The surface this nanobody covered was helical and rich in charge, with lysines, arginines and acidic residues set around a few leucines. It belonged to our target, the 50S ribosomal protein L29 from Hyphomicrobiales. Every structure and outcome here was computed, and none was tested by experiment.

Here is the target: MSTSRRQMDRILDKSEMELVDQTRHPALGEIAGKDLAKLIKLLRERRDRARDIAKSQRRNVRGKGTGTAKEGAERGNKEKMSVLSQALQRANKEAARRVNAEA

And here is the starting nanobody: QVQLQESGGGLVQPGGSLRLSCTASESDYLIMSMGWYRQISGKERELVARIRTSGSSTDYSDSVKGRFTITRDNTKNTVYLQMNSLKRGDTAVYYCNANVMRSRDSLDIWGQGTQVTVSS

In silico complex, binder last:
Amino acid sequence: MSTSRRQMDRILDKSEMELVDQTRHPALGEIAGKDLAKLIKLLRERRDRARDIAKSQRRNVRGKGTGTAKEGAERGNKEKMSVLSQALQRANKEAARRVNAEA
Amino acid sequence: QVQLQESGGGLVQPGGSLRLSCTASESDYLIMSMGWYRQISGKERELVARIRTSGSSTDYSDSVKGRFTITRDNTKNTVYLQMNSLKRGDTAVYYCNANVMRSRDSLDIWGQGTQVTVSS
């Protein structure tokens, strides 16, 4: 992970931090398969929301508002999207590992 | 909604043992932790033991360390509290708790409570 714990605390709310923490070992290796699927779904929903908000903010910058304030809000949501995408990648890699191990 | 099915409890002599169990119903919510709190008569509800569903991290109040053990059955959303070397001061209503993650927030779910009485 490239984002520090202190930076994640600034970017993520508490529930998002708890989800991201579940994508770290040893927790990730210990989570049951049905719960891993739920974790992946929750991470994807939060990542997609951050992406949709950032996309909306980008459109507004071109046509309707001050660039500085909206660029700051867009950057915060892009950072959140990046952290959640990395957590999602870790969870998806673990799910794929389990499928391969069962084969 | 997640519901908690509690069992165990009852009357026991000092030095005795009891085992509590708590099962969370299946749901789309992710359970982050489960455990027990207790309410001694005239006091506020306090943590007894908690276990996270991943990492197997446990927390115990100082008053029960070494005497109580919380364990989890990953396949059944069930936790157990083994209570050994019970003391009269352990008399309380014990409430199962589950912390669950929803799409936008987390929520604490509580059981109805189970009476544990330590008396000779």

Numbering ran sequentially along each chain, with no antibody scheme. Each mutant was built on, and compared with, the best design so far, which I'll call the reference.

We begin with R52K, in the binder's CDR2, where the arginine had no stable contact with the target. Predicted affinity stood level with that of the reference, so the edit was dropped. The lysine found no partner either, and swapping one positive charge for another probably changed little.

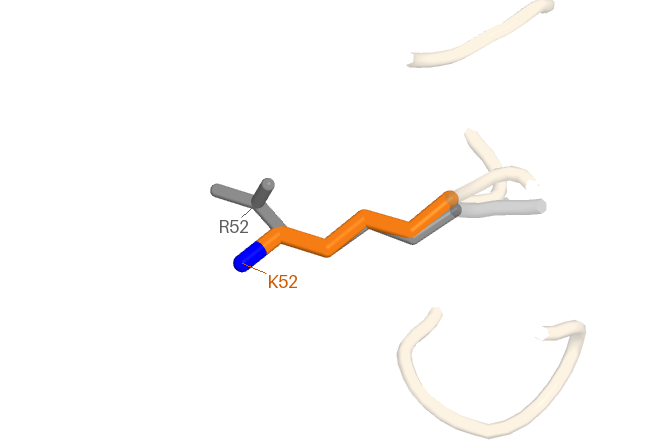
R52K, with no target residue near enough to draw; close-ups show the old side chain in gray, the new in orange and target residues in blue. Throughout, dashed lines are the polar contacts of just the one model drawn; the text goes by what most predictions agree on, which may be fewer bonds.

R102Y replaced a CDR3 arginine that only grazed target L42 and R46. The modelled binder gripped about as tightly as the reference, and R102 stayed. The tyrosine grazed just L42. Elsewhere, binder R52 gained a salt bridge to target E18 while binder S54 left target A27, perhaps an even trade.

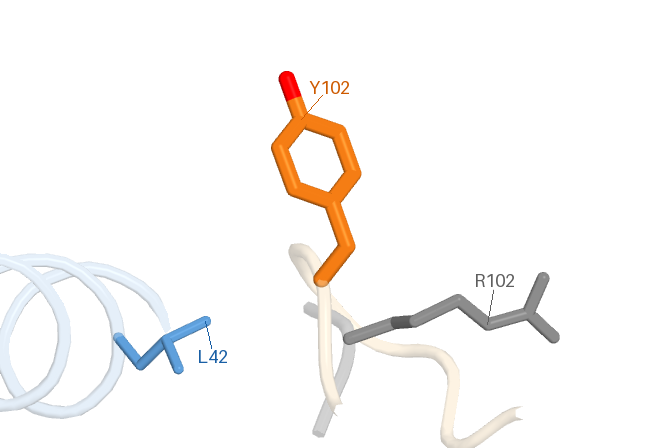
R102Y beside target L42.

In CDR1, Y29K changed a residue whose backbone hydrogen-bonded to target K38. The reference was matched in predicted binding and kept its place. Lysine made the same bond, which suggests that the backbone mattered more here than the ring.

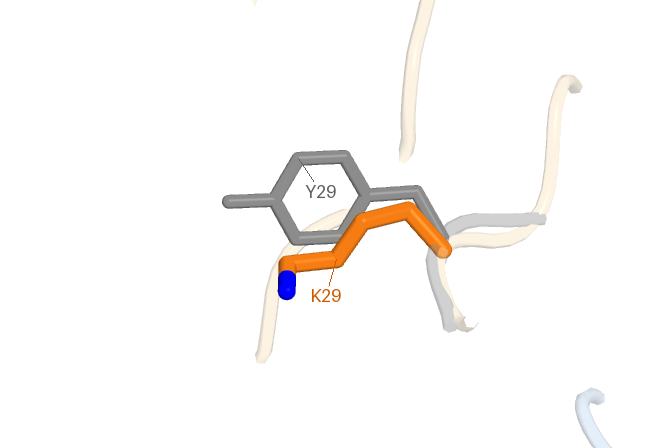
Y29K, with no target residue close enough to show.

M32N altered a CDR1 methionine lying against target E18 and Q22. This mutant was computed to bind about as tightly as the reference and was set aside. Asparagine still touched E18 and hydrogen-bonded to Q22, so this polar patch seemed to accept an amide too. Binder R52 again paired with E18, while binder S54 and M101 lost target A27 and L42, respectively.

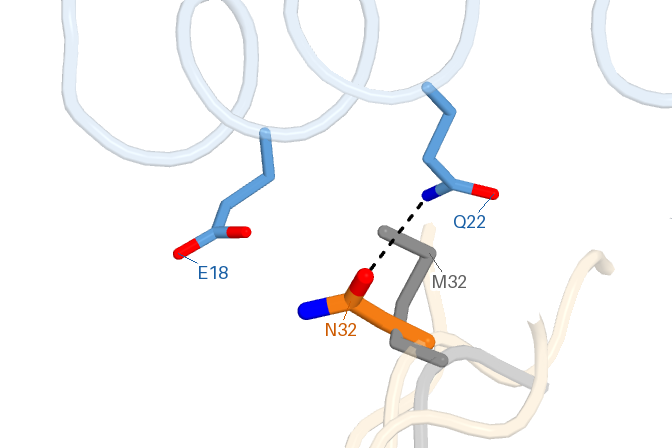
M32N with target E18 and Q22.

G55S added a side chain to a CDR2 glycine that brushed target E30. The prediction showed parity with the reference, so glycine remained. Serine made no lasting contact, which may explain the tie, although binder S54 moved from target A27 to Q22, binder R52 paired with target E18, and binder L30 lost target K38.

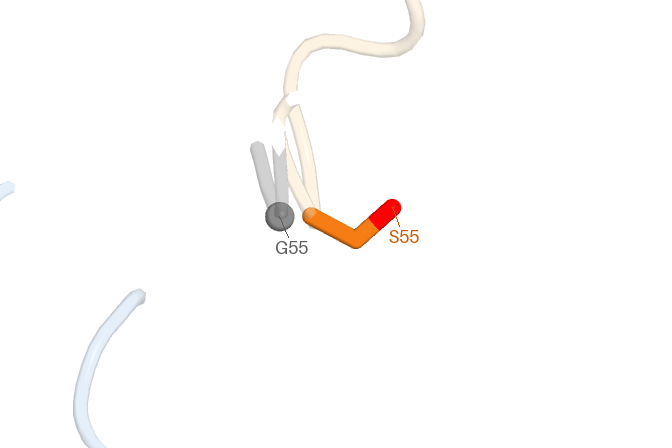
G55S, with the old binder laid onto the new pose and no target residue near enough to draw.

Let's talk about D105Y, at a CDR3 aspartate that skimmed target R46. It left predicted binding essentially unchanged and was not kept. Tyrosine skimmed R46 as well, so the negative charge had apparently contributed little.

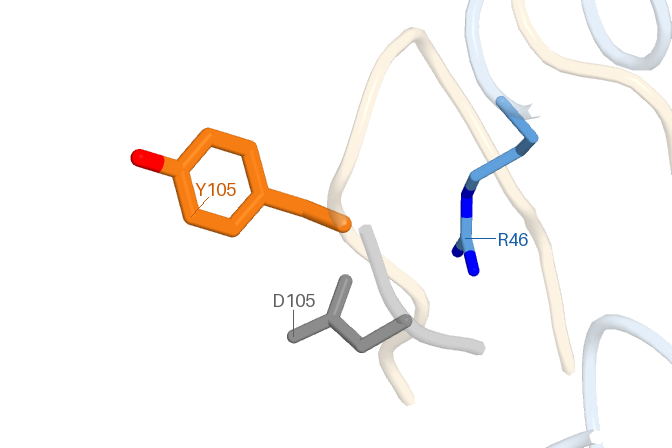
D105Y next to target R46.

L30D changed a CDR1 leucine nestled among target D35, K38, L39 and L42. Predicted affinity fell far below that of the reference, and the edit was discarded. The mutant could not be placed reliably on the target, leaving no new contacts to read. Plausibly, it lost hydrophobic packing and brought a negative charge close to D35.

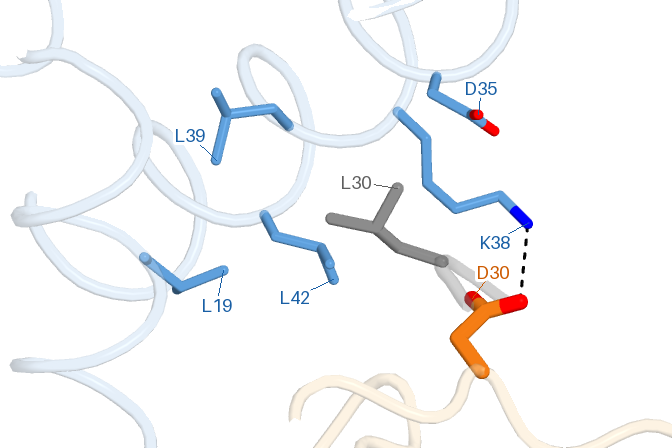
L30D among target L19, D35, K38, L39 and L42.

R104K replaced a CDR3 arginine that made a backbone hydrogen bond to target R46 and rested against target R49, despite their like charges. The modelled grip was about as tight as that of the reference, which stayed. Lysine kept the backbone bond and left R49, perhaps shedding packing and repulsion in similar measure.

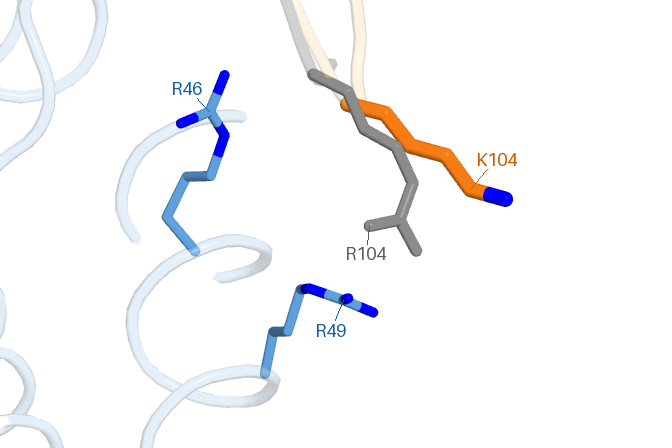
R104K with target R46 and R49.

In CDR2, S56Y enlarged a serine whose backbone hydrogen-bonded to target E30. The reference was equalled in the prediction, and serine was retained. Tyrosine lay against E30 without that bond, so one modest contact may have replaced another.

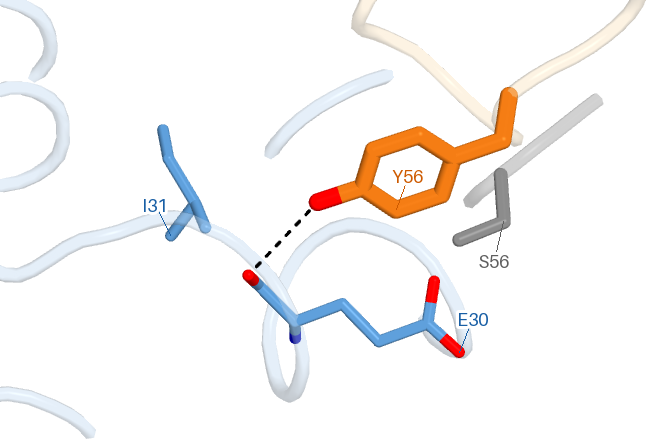
S56Y beside target E30 and I31.

L30G removed the binder side chain that sat against target D35, K38, L39 and L42. This mutant was predicted to bind far less tightly than the reference and was dropped. No trustworthy binding arrangement emerged. Glycine adds no charge, so lost packing was a likely cause, possibly along with a floppier loop.

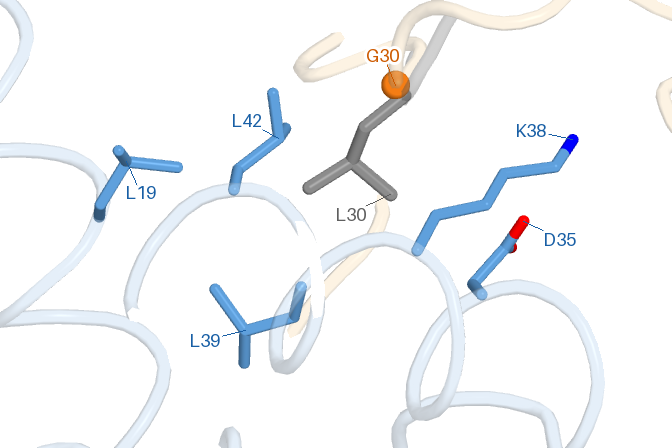
L30G laid onto the earlier design's pose, with target L19, D35, K38, L39 and L42.

L30S put a small polar residue in place of that same leucine, amid the same target neighbours. The binder showed a large loss in computed affinity relative to the reference, so leucine stayed. Once more, its placement was uncertain. The simplest reading of all three replacements is that none supplied the nonpolar bulk needed to cover target L39 and L42.

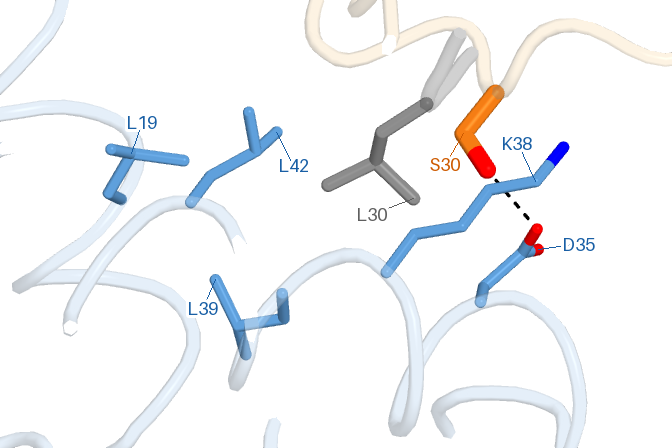
L30S among target L19, D35, K38, L39 and L42.

Now consider S103D, in CDR3, where serine hydrogen-bonded to target E45 and, through its backbone, to target R46. The edit helped predicted binding greatly, and this mutant became the reference. Yet both bonds were gone, and the aspartate sat near the like charge of E45. Elsewhere, binder M32 took over from M101 against target S15, and binder S54 left target A27. Binder R52 formed a salt bridge with target E18 while nearing the positive target R5.

These contacts don't readily explain the gain, especially since the E18 bridge had also appeared in ties. Attraction between the aspartate and nearby target K41 is one possibility.

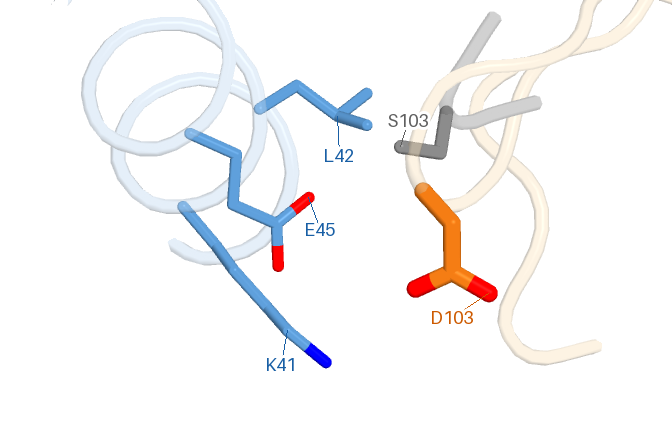
S103D with target K41, L42 and E45.

With D103 carried forward, S106T changed a CDR3 serine that lightly touched target S15. Predicted affinity stood below that of the new reference, and the edit was dropped. Threonine touched S15 just as lightly, and binder M101 regained contact with it. The contacts gave no clear cause, though a branched side chain may have suited the loop less well.

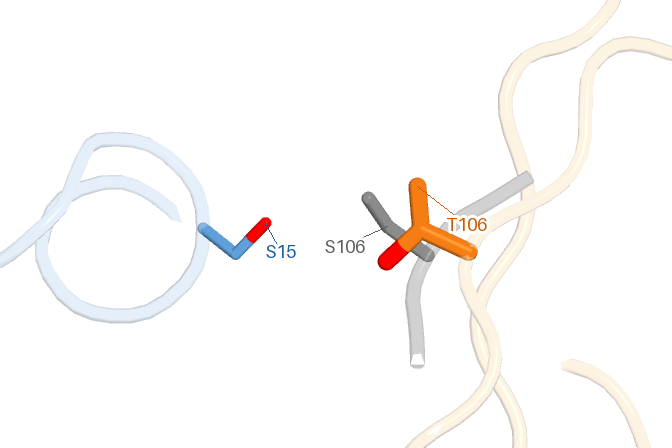
S106T beside target S15.

M101Y replaced a CDR3 methionine that now lay across target L19, L42 and R46. The modelled binder gripped far more loosely than the reference, so methionine stayed. There was no dependable structure of the complex to inspect. A rigid ring may have been unable to fit where a flexible, nonpolar chain had.

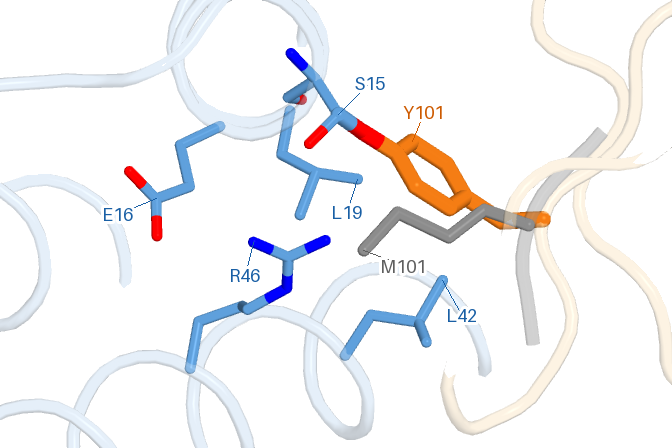
M101Y among target S15, E16, L19, L42 and R46.

M101Q exchanged that methionine, against target L19, L42 and R46, for an amide of similar length. The reference was by far the better binder in the prediction and was retained. Glutamine touched target S15 and L19 and hydrogen-bonded to target E18 and the S15 backbone, but lost L42 and R46. Binder D103 gained a backbone bond to R46, binder M32 left S15, and binder R52 parted from target E18 and R5. New hydrogen bonds apparently could not make up for methionine's hydrophobic fit.

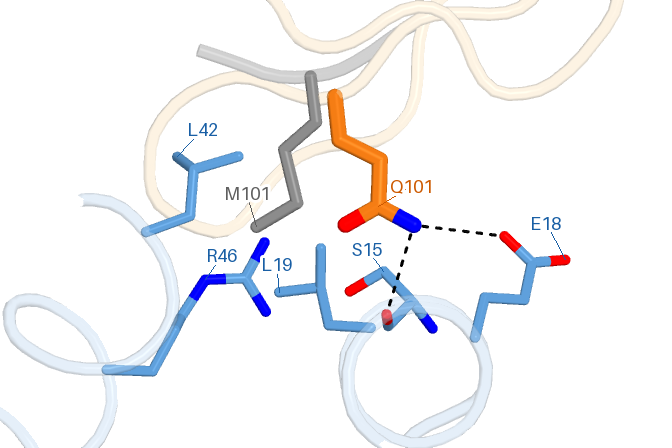
M101Q among target S15, E18, L19, L42 and R46.

S106E put a longer, acidic side chain in place of the CDR3 serine that grazed target S15. This mutant was predicted to bind more tightly than the reference and replaced it. Glutamate hydrogen-bonded to S15, probably because it had the reach that serine and threonine lacked. Other shifts may have contributed: binder I31 gained a backbone bond to target Q22, and binder S56 settled against target D21. Binder R52 moved away from target R5 and lost a salt bridge to D21, while binder R104 lost its backbone bond to target R46.

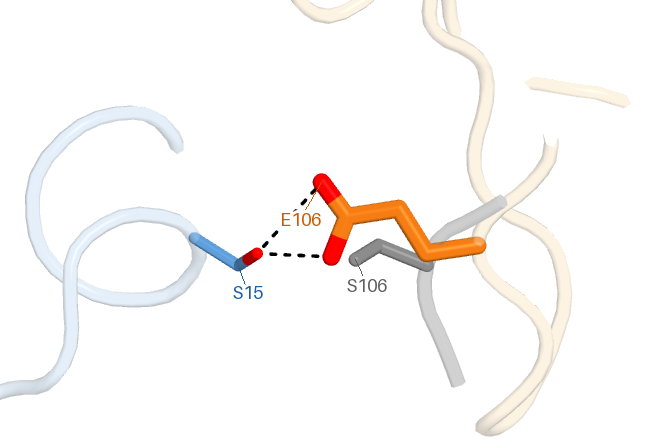
S106E beside target S15.

The best design overall thus carried S103D and S106E, and was predicted to bind far better than the starting nanobody. In its confidently modelled interface, binder D103 formed a salt bridge with target K41, though it remained close to target E45.

Here is its sequence: QVQLQESGGGLVQPGGSLRLSCTASESDYLIMSMGWYRQISGKERELVARIRTSGSSTDYSDSVKGRFTITRDNTKNTVYLQMNSLKRGDTAVYYCNANVMRDRDELDIWGQGTQVTVSS

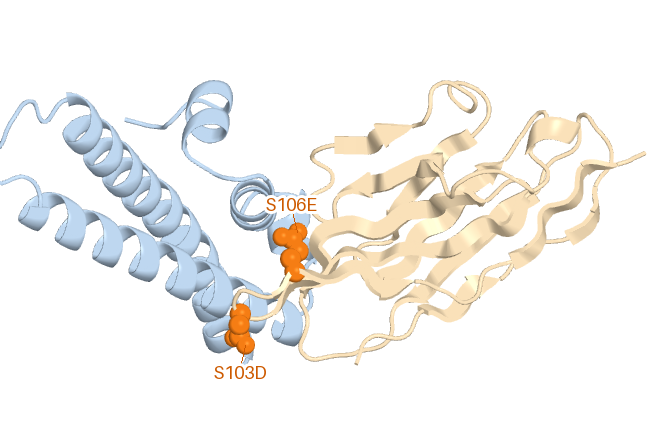
The whole final complex, with the target pale blue, the binder pale orange and the side chains changed by S103D and S106E as orange spheres.

So what did this target want from a binder? The predictions favored two hydrophobic anchors: leucine at binder position 30, against target L39 and L42, and flexible methionine at 101, against target L19 and L42. Around them, they favored acidic side chains in CDR3, with aspartate at 103 near target K41 and glutamate at 106 reaching target S15. Binder positions 29, 32, 52, 55, 56, 102, 104 and 105 each tolerated the one replacement tried, without benefit. What the predictions argued against was a small or charged residue at 30, tyrosine or a polar amide at 101, and threonine at 106.